# Nanobody variants against a sulfite reductase gamma subunit-like protein

The target is the dissimilatory siroheme-sulfite reductase gamma subunit-like protein from Desulfovibrionales.

Target sequence: MSVTPEALLAKVKEMYPEIAKYKLKADMRYDEAKKTWVLELVKNGHVLVTHIEAEDAEKCLGGVECVYLTHQVGQFIRVYCEGGDSCKV

Starting nanobody and first baseline, numbered sequentially: QLQLVESGGGLVQAGGSLRLSCTASGFADRMGWFRQGPGKEREFVASISSDGRAIYYADSVKGRFTISRDNAKNTLYLQMNSLKSEDTAVYYCAAHKTPEERSAEAEVYWGKGTRVTVSS

Computed backbone of the complex, before any changes:
Amino acid sequence: MSVTPEALLAKVKEMYPEIAKYKLKADMRYDEAKKTWVLELVKNGHVLVTHIEAEDAEKCLGGVECVYLTHQVGQFIRVYCEGGDSCKV
Amino acid sequence: QLQLVESGGGLVQAGGSLRLSCTASGFADRMGWFRQGPGKEREFVASISSDGRAIYYADSVKGRFTISRDNAKNTLYLQMNSLKSEDTAVYYCAAHKTPEERSAEAEVYWGKGTRVTVSS
């Protein structure tokens, strides 16, 4: 299965429907120097950056085992979107 | 420490145009523009990803402002058209650097700002 930024973003948004709910921006690119996929979650002036190894991305899209993005994706959403209703502004 | 220098601010009449520039002292990942009007909090204007493919605008500037970047020059631009008096603000360049950790919040660097005044 080919890994593309669009396919990975679609999977991330499926795993975290809060992204659409709270109007977070999510971007995916491949970093040739580090040979990893890079997910950026953007809310105002805050940016969470997560590196995803190519093998993990392939496993997730292939339906074999979805290697979770780090726990910090959930924490970022909680801190900037759900905790204290900050994201609902 | 990444240093950012804005330029291009000035006085312009409503309906006019202005182009802001921001030169970074080194490579930056996501870059963006923020502004702070008189007596107001700093607010988001626009941001652009390192490869230029993911661009976001505040609703108040959509269709009037265009963000772009020239990575060979480490320079960020904001083309502001159809300016309104409510666009009067100090405009700040912001830049993010990808952290070394596998997953972490990016460090943010700010410029000193450039003043834009839109006269009615």
């Amino acid at each position: 299965m080919s890994v593309t930024p669009e396919a990975l973003l679609a999977k991330v948004k499926e795993m975290y429907p809060e992204i659409a709910k709270y109007k977070l921006k999510a971007d995916m690119r491949y970093d040739e120097a580090k040979k990893t996929w890079v997910l950026e979650l953007v809310k105002n002036g805050h940016v969470l950056v997560t590196h995803i190894e190519a093998e993990d991305a392939e496993k997730c899209l292939g339906g074999v085992e979805c290697v979770y993005l780090t726990h910090q994706v959930g924490q970022f959403i909680r801190v900037y979107c759900e905790g204290g209703d900050s994201c609902k502004v | 420490q990444l240093q950012l220098v804005e330029s291009g601010g000035g006085l312009v009449q409503a309906g006019g145009s202005l182009r802001l520039s921001c030169t970074a002292s080194g490579f930056a990942d996501r870059m963006g523009w923020f502004r702070q009007g008189p007596g107001k909090e700093r607010e988001f204007v626009a941001s652009i990803s390192s490869d230029g493919r993911a661009i976001y605008y505040a609703d108040s500037v959509k269709g009037r402002f265009t963000i772009s970047r020239d990575n060979a020059k480490n320079t960020l631009y904001l083309q502001m058209n159809s300016l309104k008096s409510e666009d009067t603000a100090v405009y700040y360049c912001a830049a993010h650097k990808t952290p070394e950790e596998r997953s972490a919040e990016a460090e943010v660097y700010w410029g000193k700002g450039t003043r834009v005044t839109v006269s009615s």

All structures and binding outcomes here come from computation rather than experiment.

## Variant 1

Should the binder carry aspartate 29 to glutamate, its predicted affinity falls sharply. Binder Asp29 forms a salt bridge with target Arg29. Glutamate keeps the charge but adds a methylene, which may spoil the geometry; the variant cannot be placed reliably.

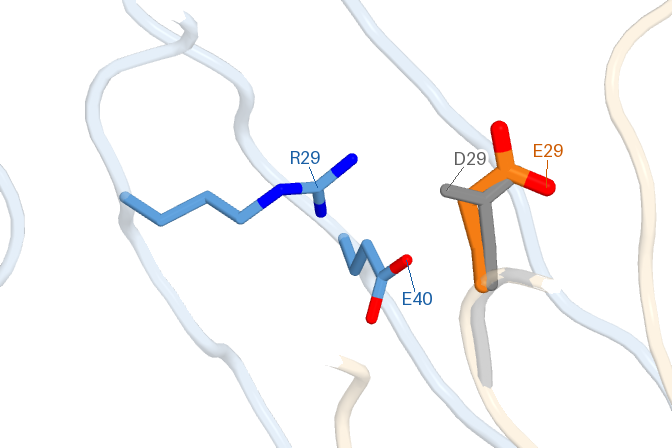
Aspartate 29 to glutamate, overlaid on the baseline pose, with the old side chain gray, the new orange, and target Arg29 and Glu40 blue. These views use one predicted model apiece and draw its polar contacts as dashes; some don't hold up in repeat predictions, and the text doesn't count them.

## Variant 2

Given arginine 102 to aspartate and glutamate 105 to phenylalanine, the binder is expected to bind worse. Binder Arg102 pairs backbones with target His51 and forms a salt bridge with Asp56, while binder Glu105 hydrogen-bonds to target His46 and Tyr80. The new pose is uncertain, but charge reversal or lost hydrogen bonds could be responsible.

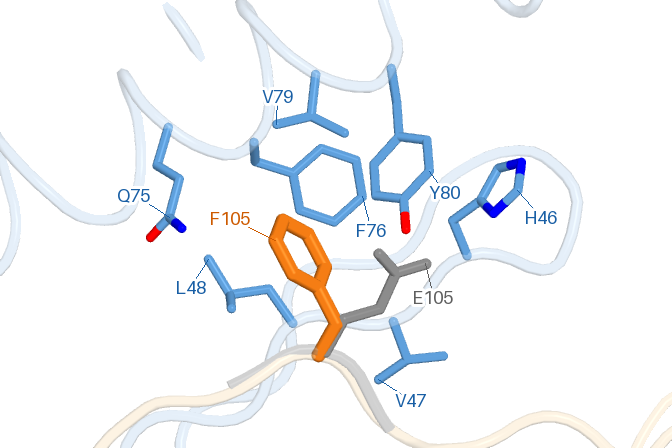
Glutamate 105 to phenylalanine, with target His46, Phe76 and Tyr80.

## Variant 3

Arginine 30 to lysine with tyrosine 56 to histidine is predicted to be strongly unfavorable. Binder Arg30 forms salt bridges with target Asp27 and Glu40, and binder Tyr56 rests against target Lys25 and Asp27. The shorter replacements may not reach these partners, though no dependable pose emerges.

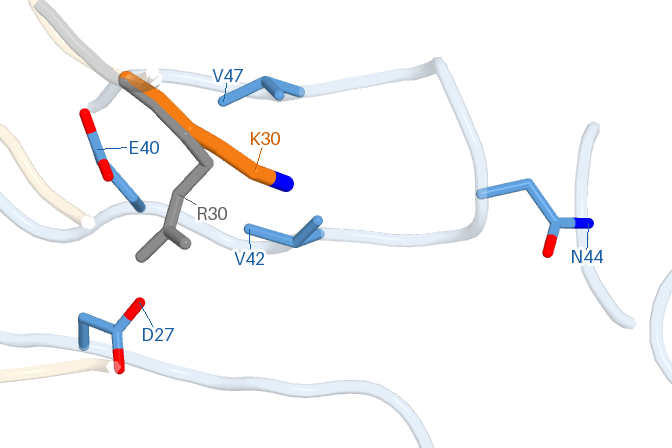
Arginine 30 to lysine, overlaid on the baseline pose, with target Asp27, Glu40 and Val42.

## Variant 4

If alanine 104 to glycine is made, modelled binding improves, and this variant becomes the baseline. Both residues hydrogen-bond through their backbone to that of target Val49, so glycine may simply let the loop settle more easily. Elsewhere, binder Arg53 gains a salt bridge with target Glu6, and binder Tyr56 loses its packing against target Asp27.

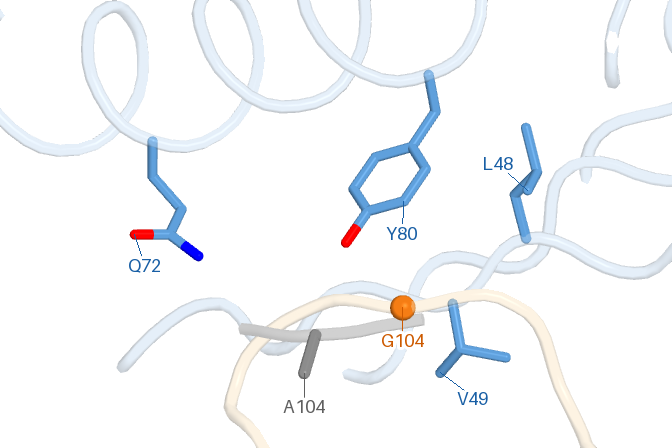
Alanine 104 to glycine, with target Leu48, Val49 and Tyr80.

## Variant 5

Incorporating serine 49 to asparagine and threonine 98 to leucine reduces predicted affinity. Binder position 49 only grazes the target in either form. Binder Leu98 keeps threonine's contact with target Val49 but loses His51, and the salt bridge to target Glu6 disappears. Either mutation could be responsible.

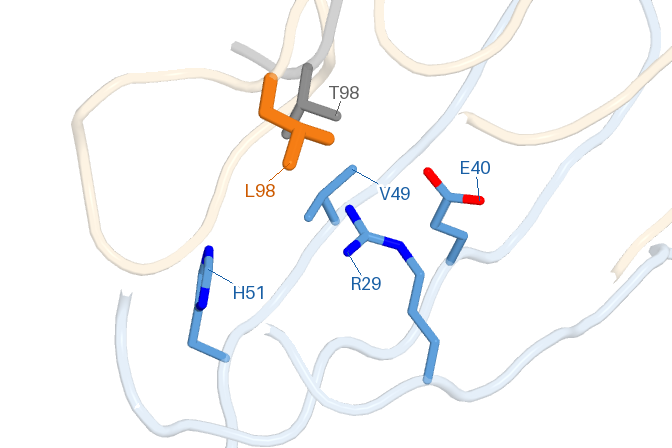
Threonine 98 to leucine, with target Val49 and His51.

## Variant 6

The variant with histidine 96 to tyrosine and threonine 98 to tyrosine is a stronger predicted binder and becomes the baseline. Binder Tyr96 retains contact with target Val47 and adds packing and a hydrogen bond to the Gly45 backbone. Binder Tyr98 keeps target Val49, trades His51 for Val38 and Glu40, and hydrogen-bonds to the latter.

Rings tipped with hydroxyls plausibly suit this mix of valines and polar groups. Together they appear to outweigh lost salt bridges to target Glu6, Asp27 and Arg29.

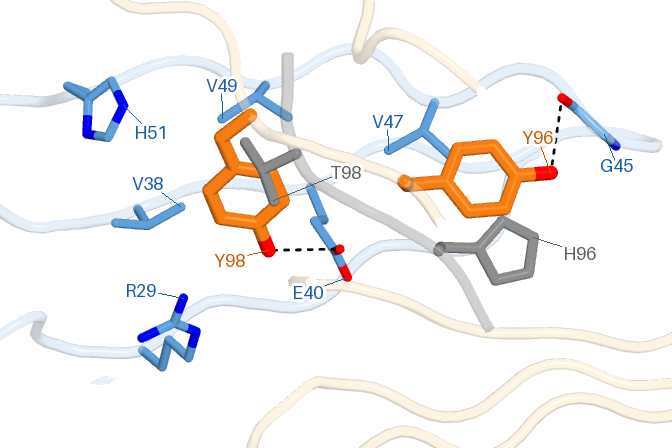
Histidine 96 to tyrosine and threonine 98 to tyrosine, with target Glu40, Gly45, Val47 and Val49.

## Variant 7

Should the binder carry arginine 30 to tyrosine and glutamate 105 to phenylalanine, its computed affinity drops steeply. No reliable pose results. The aromatic replacements cannot reproduce binder Arg30's salt bridge to target Glu40 or binder Glu105's hydrogen bonds to target His46 and Tyr80, which may explain the drop.

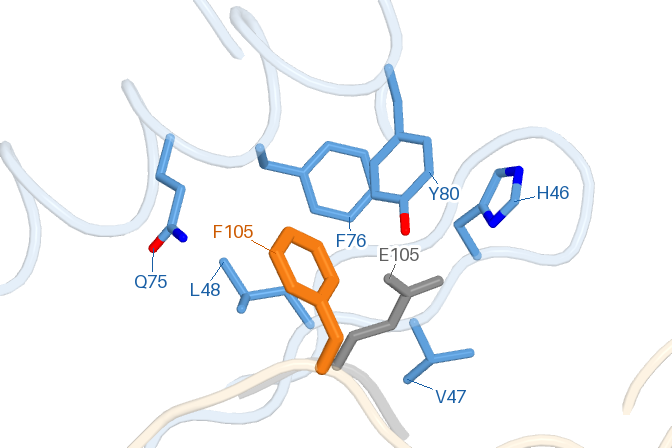
Glutamate 105 to phenylalanine, with target His46, Leu48 and Tyr80.

## Variant 8

Given glutamate 101 to threonine, the binder is expected to bind far worse. Both residues merely brush target His51, so the contacts do not explain this result.

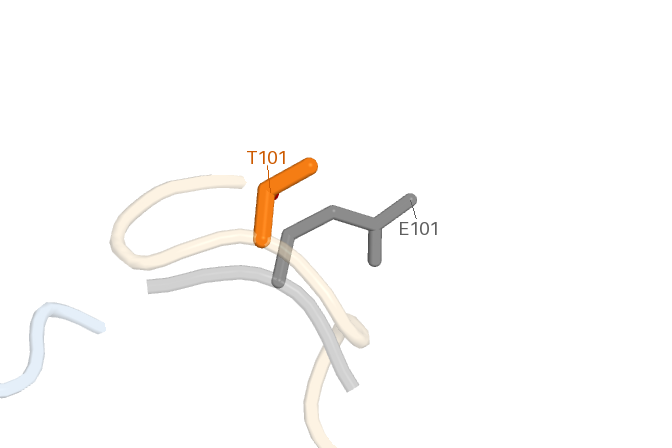
Glutamate 101 to threonine, with no target residue near enough to draw.

## Variant 9

Glutamate 100 to serine with arginine 102 to leucine is predicted to be favorable, and both join the baseline. Binder position 100 has no lasting target contact before or after. Binder Leu102 preserves the backbone hydrogen bond with target His51 and now also packs against that residue. Target Tyr80 exchanges packing with binder Glu105 for packing and a hydrogen bond with binder Ser103. The loop may fit better, but neither mutation can be credited alone.

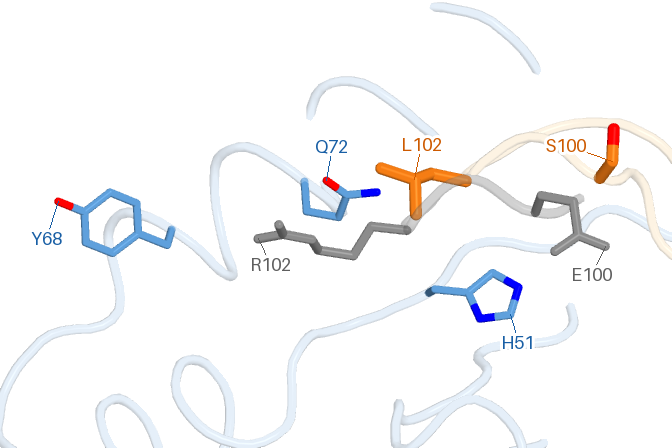
Glutamate 100 to serine and arginine 102 to leucine, with target His51, Tyr68 and Gln72.

## Variant 10

If tyrosine 56 to tryptophan and glutamate 105 to aspartate are made, modelled binding is much worse. Binder Trp56 keeps target Lys25 and Val42 and adds Ala26 and Asp27. The shorter binder Asp105 engages target Tyr80 instead of His46, Leu48 and Ser86, while binder Ser103 loses hydrogen bonds to target Gln72 and Tyr80. These losses may outweigh the broader aromatic contact.

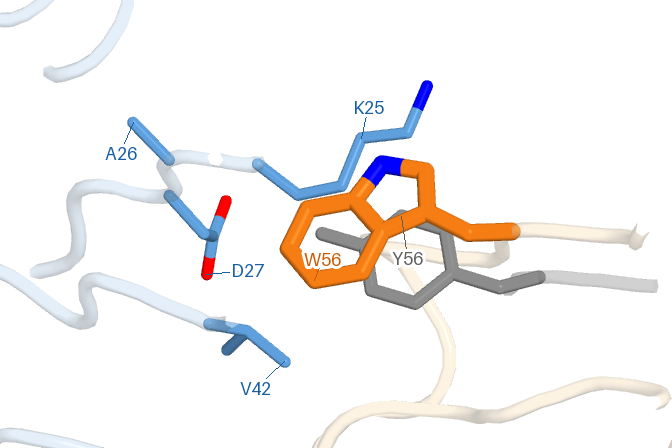
Tyrosine 56 to tryptophan, with target Lys25, Ala26, Asp27 and Val42.

## Variant 11

Incorporating tyrosine 98 to tryptophan and glutamate 105 to asparagine greatly reduces predicted affinity. Binder Tyr98 hydrogen-bonds to target Arg29 and Glu40, and binder Glu105 to target His46 and Ser86. Tryptophan lacks the hydroxyl, and asparagine is shorter and neutral, so either could disrupt these bonds. The pose is unresolved.

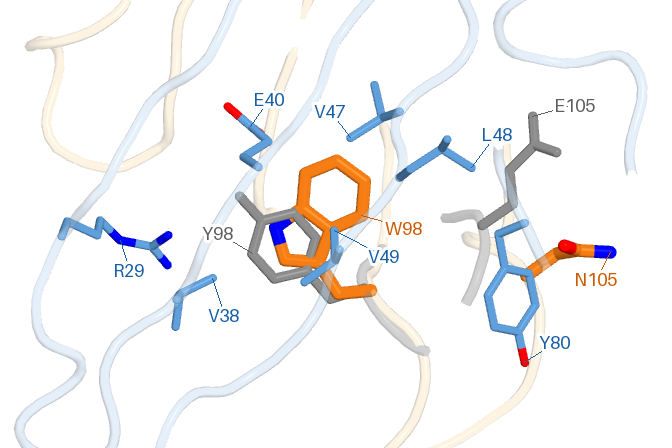
Tyrosine 98 to tryptophan and glutamate 105 to asparagine, overlaid on the baseline pose, with target Arg29, Glu40 and Tyr80.

## Variant 12

The alanine 106 to isoleucine variant is a far weaker predicted binder than the baseline. Binder Ala106 sits against target Val47, their backbones hydrogen-bonded. A bulky, branched side chain may crowd this pairing, although no trustworthy pose is available to show it.

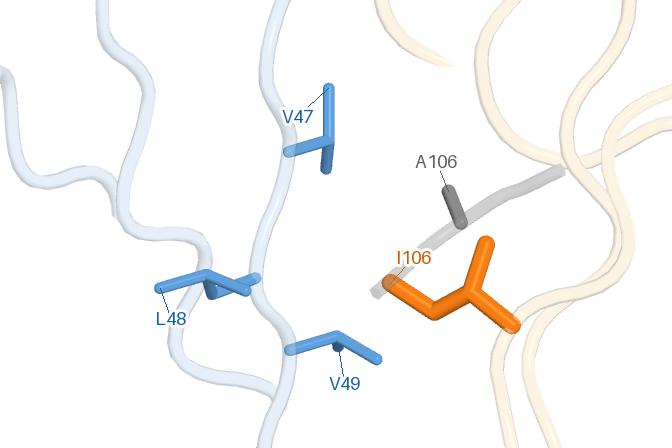
Alanine 106 to isoleucine, with target Val47, Leu48 and Val49.

## Variant 13

Should the binder carry tyrosine 96 to histidine and glutamate 105 to phenylalanine, its predicted affinity falls sharply. Binder His96 still hydrogen-bonds to target Gly45 but no longer packs against it. Binder Phe105 lies against target Leu48, Gln75, Phe76, Val79 and Tyr80, giving up the bonds to His46 and Ser86. Binder Ser103 also loses hydrogen bonds, and the largely hydrophobic gains apparently fail to compensate.

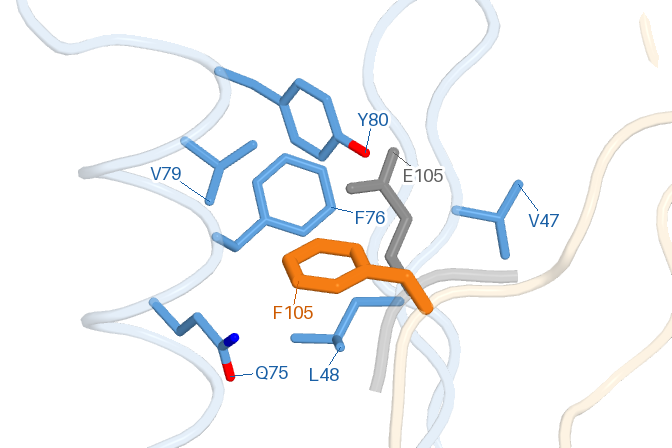
Glutamate 105 to phenylalanine, with the baseline binder overlaid on the new pose, beside target Leu48, Phe76 and Tyr80.

## Variant 14

Given tyrosine 96 to asparagine, the binder is expected to bind much worse. Binder Asn96 loses target Gly45 and scarcely reaches Val47. This single mutation suggests that the ring's reach and surface matter, and that a small polar group cannot replace them.

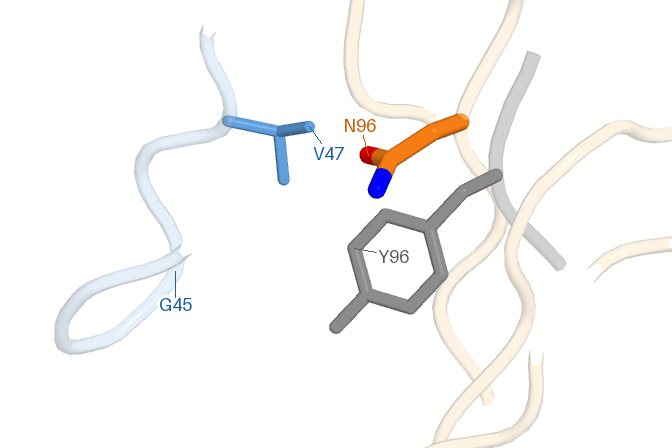
Tyrosine 96 to asparagine, with target Gly45 and Val47.

## Variant 15

Leucine 102 to lysine has essentially no predicted effect, so the baseline keeps leucine. Binder Lys102 packs against target Gln72 rather than His51, and binder Ser103 loses its bond to that glutamine. The backbone hydrogen bond with target His51 survives, perhaps explaining the tolerance.

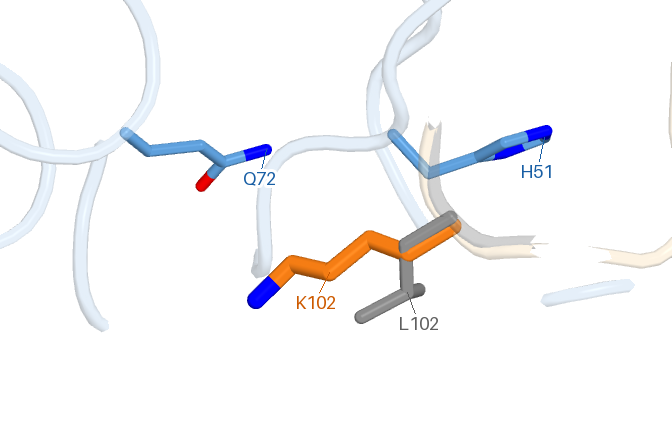
Leucine 102 to lysine, with target His51 and Gln72.

## Variant 16

If serine 103 to glycine and glutamate 105 to phenylalanine are made, modelled binding is far worse. Binder Gly103 forfeits serine's hydrogen bonds to target Thr50, Gln72 and Tyr80, while binder Phe105 again trades polar bonds for packing around target Phe76. Gains elsewhere, including a restored salt bridge to target Arg29, appear insufficient.

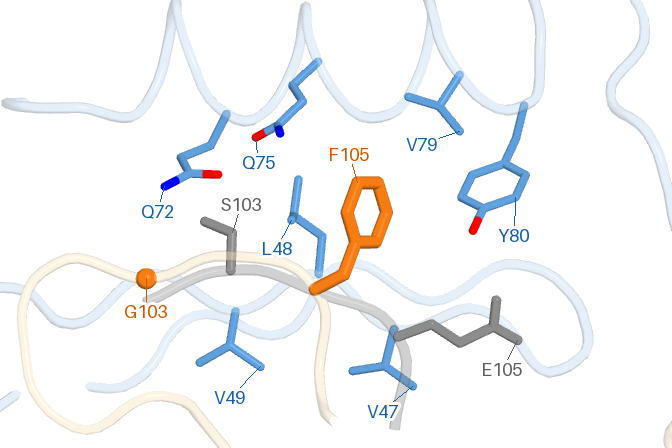
Serine 103 to glycine and glutamate 105 to phenylalanine, with target Leu48, Gln72 and Tyr80.

## Final design and target preferences

Variant 9 is the best overall, with predicted binding far better than the start. It carries alanine 104 to glycine, histidine 96 to tyrosine, threonine 98 to tyrosine, glutamate 100 to serine and arginine 102 to leucine.

Final sequence: QLQLVESGGGLVQAGGSLRLSCTASGFADRMGWFRQGPGKEREFVASISSDGRAIYYADSVKGRFTISRDNAKNTLYLQMNSLKSEDTAVYYCAAYKYPSELSGEAEVYWGKGTRVTVSS

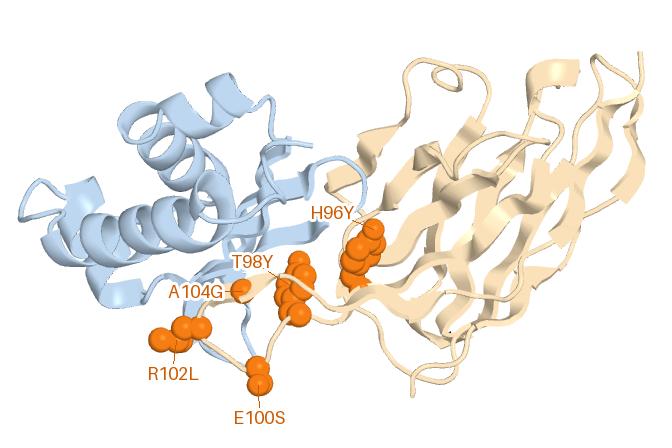
The final complex, with the target pale blue, the binder pale orange and mutated side chains as orange spheres.

The predictions favor a binder loop whose backbone at positions 102, 104 and 106 pairs with the target strand at His51, Val49 and Val47. Small residues suit binder positions 104 and 106, while 102 accepts leucine or lysine. Binder tyrosines at 96 and 98 cover target valines and add hydrogen bonds. Binder Arg30, Ser103 and Glu105 supply polar contacts, and Tyr56 adds packing.

The predictions disfavor a small polar residue at binder position 96, branched bulk at 106, glutamate at 29 and threonine at 101. Every variant replacing binder Arg30, Tyr56, Ser103 or Glu105 also fares worse, though always alongside a second mutation. Overall, they favor added packing that preserves the loop's hydrogen bonds.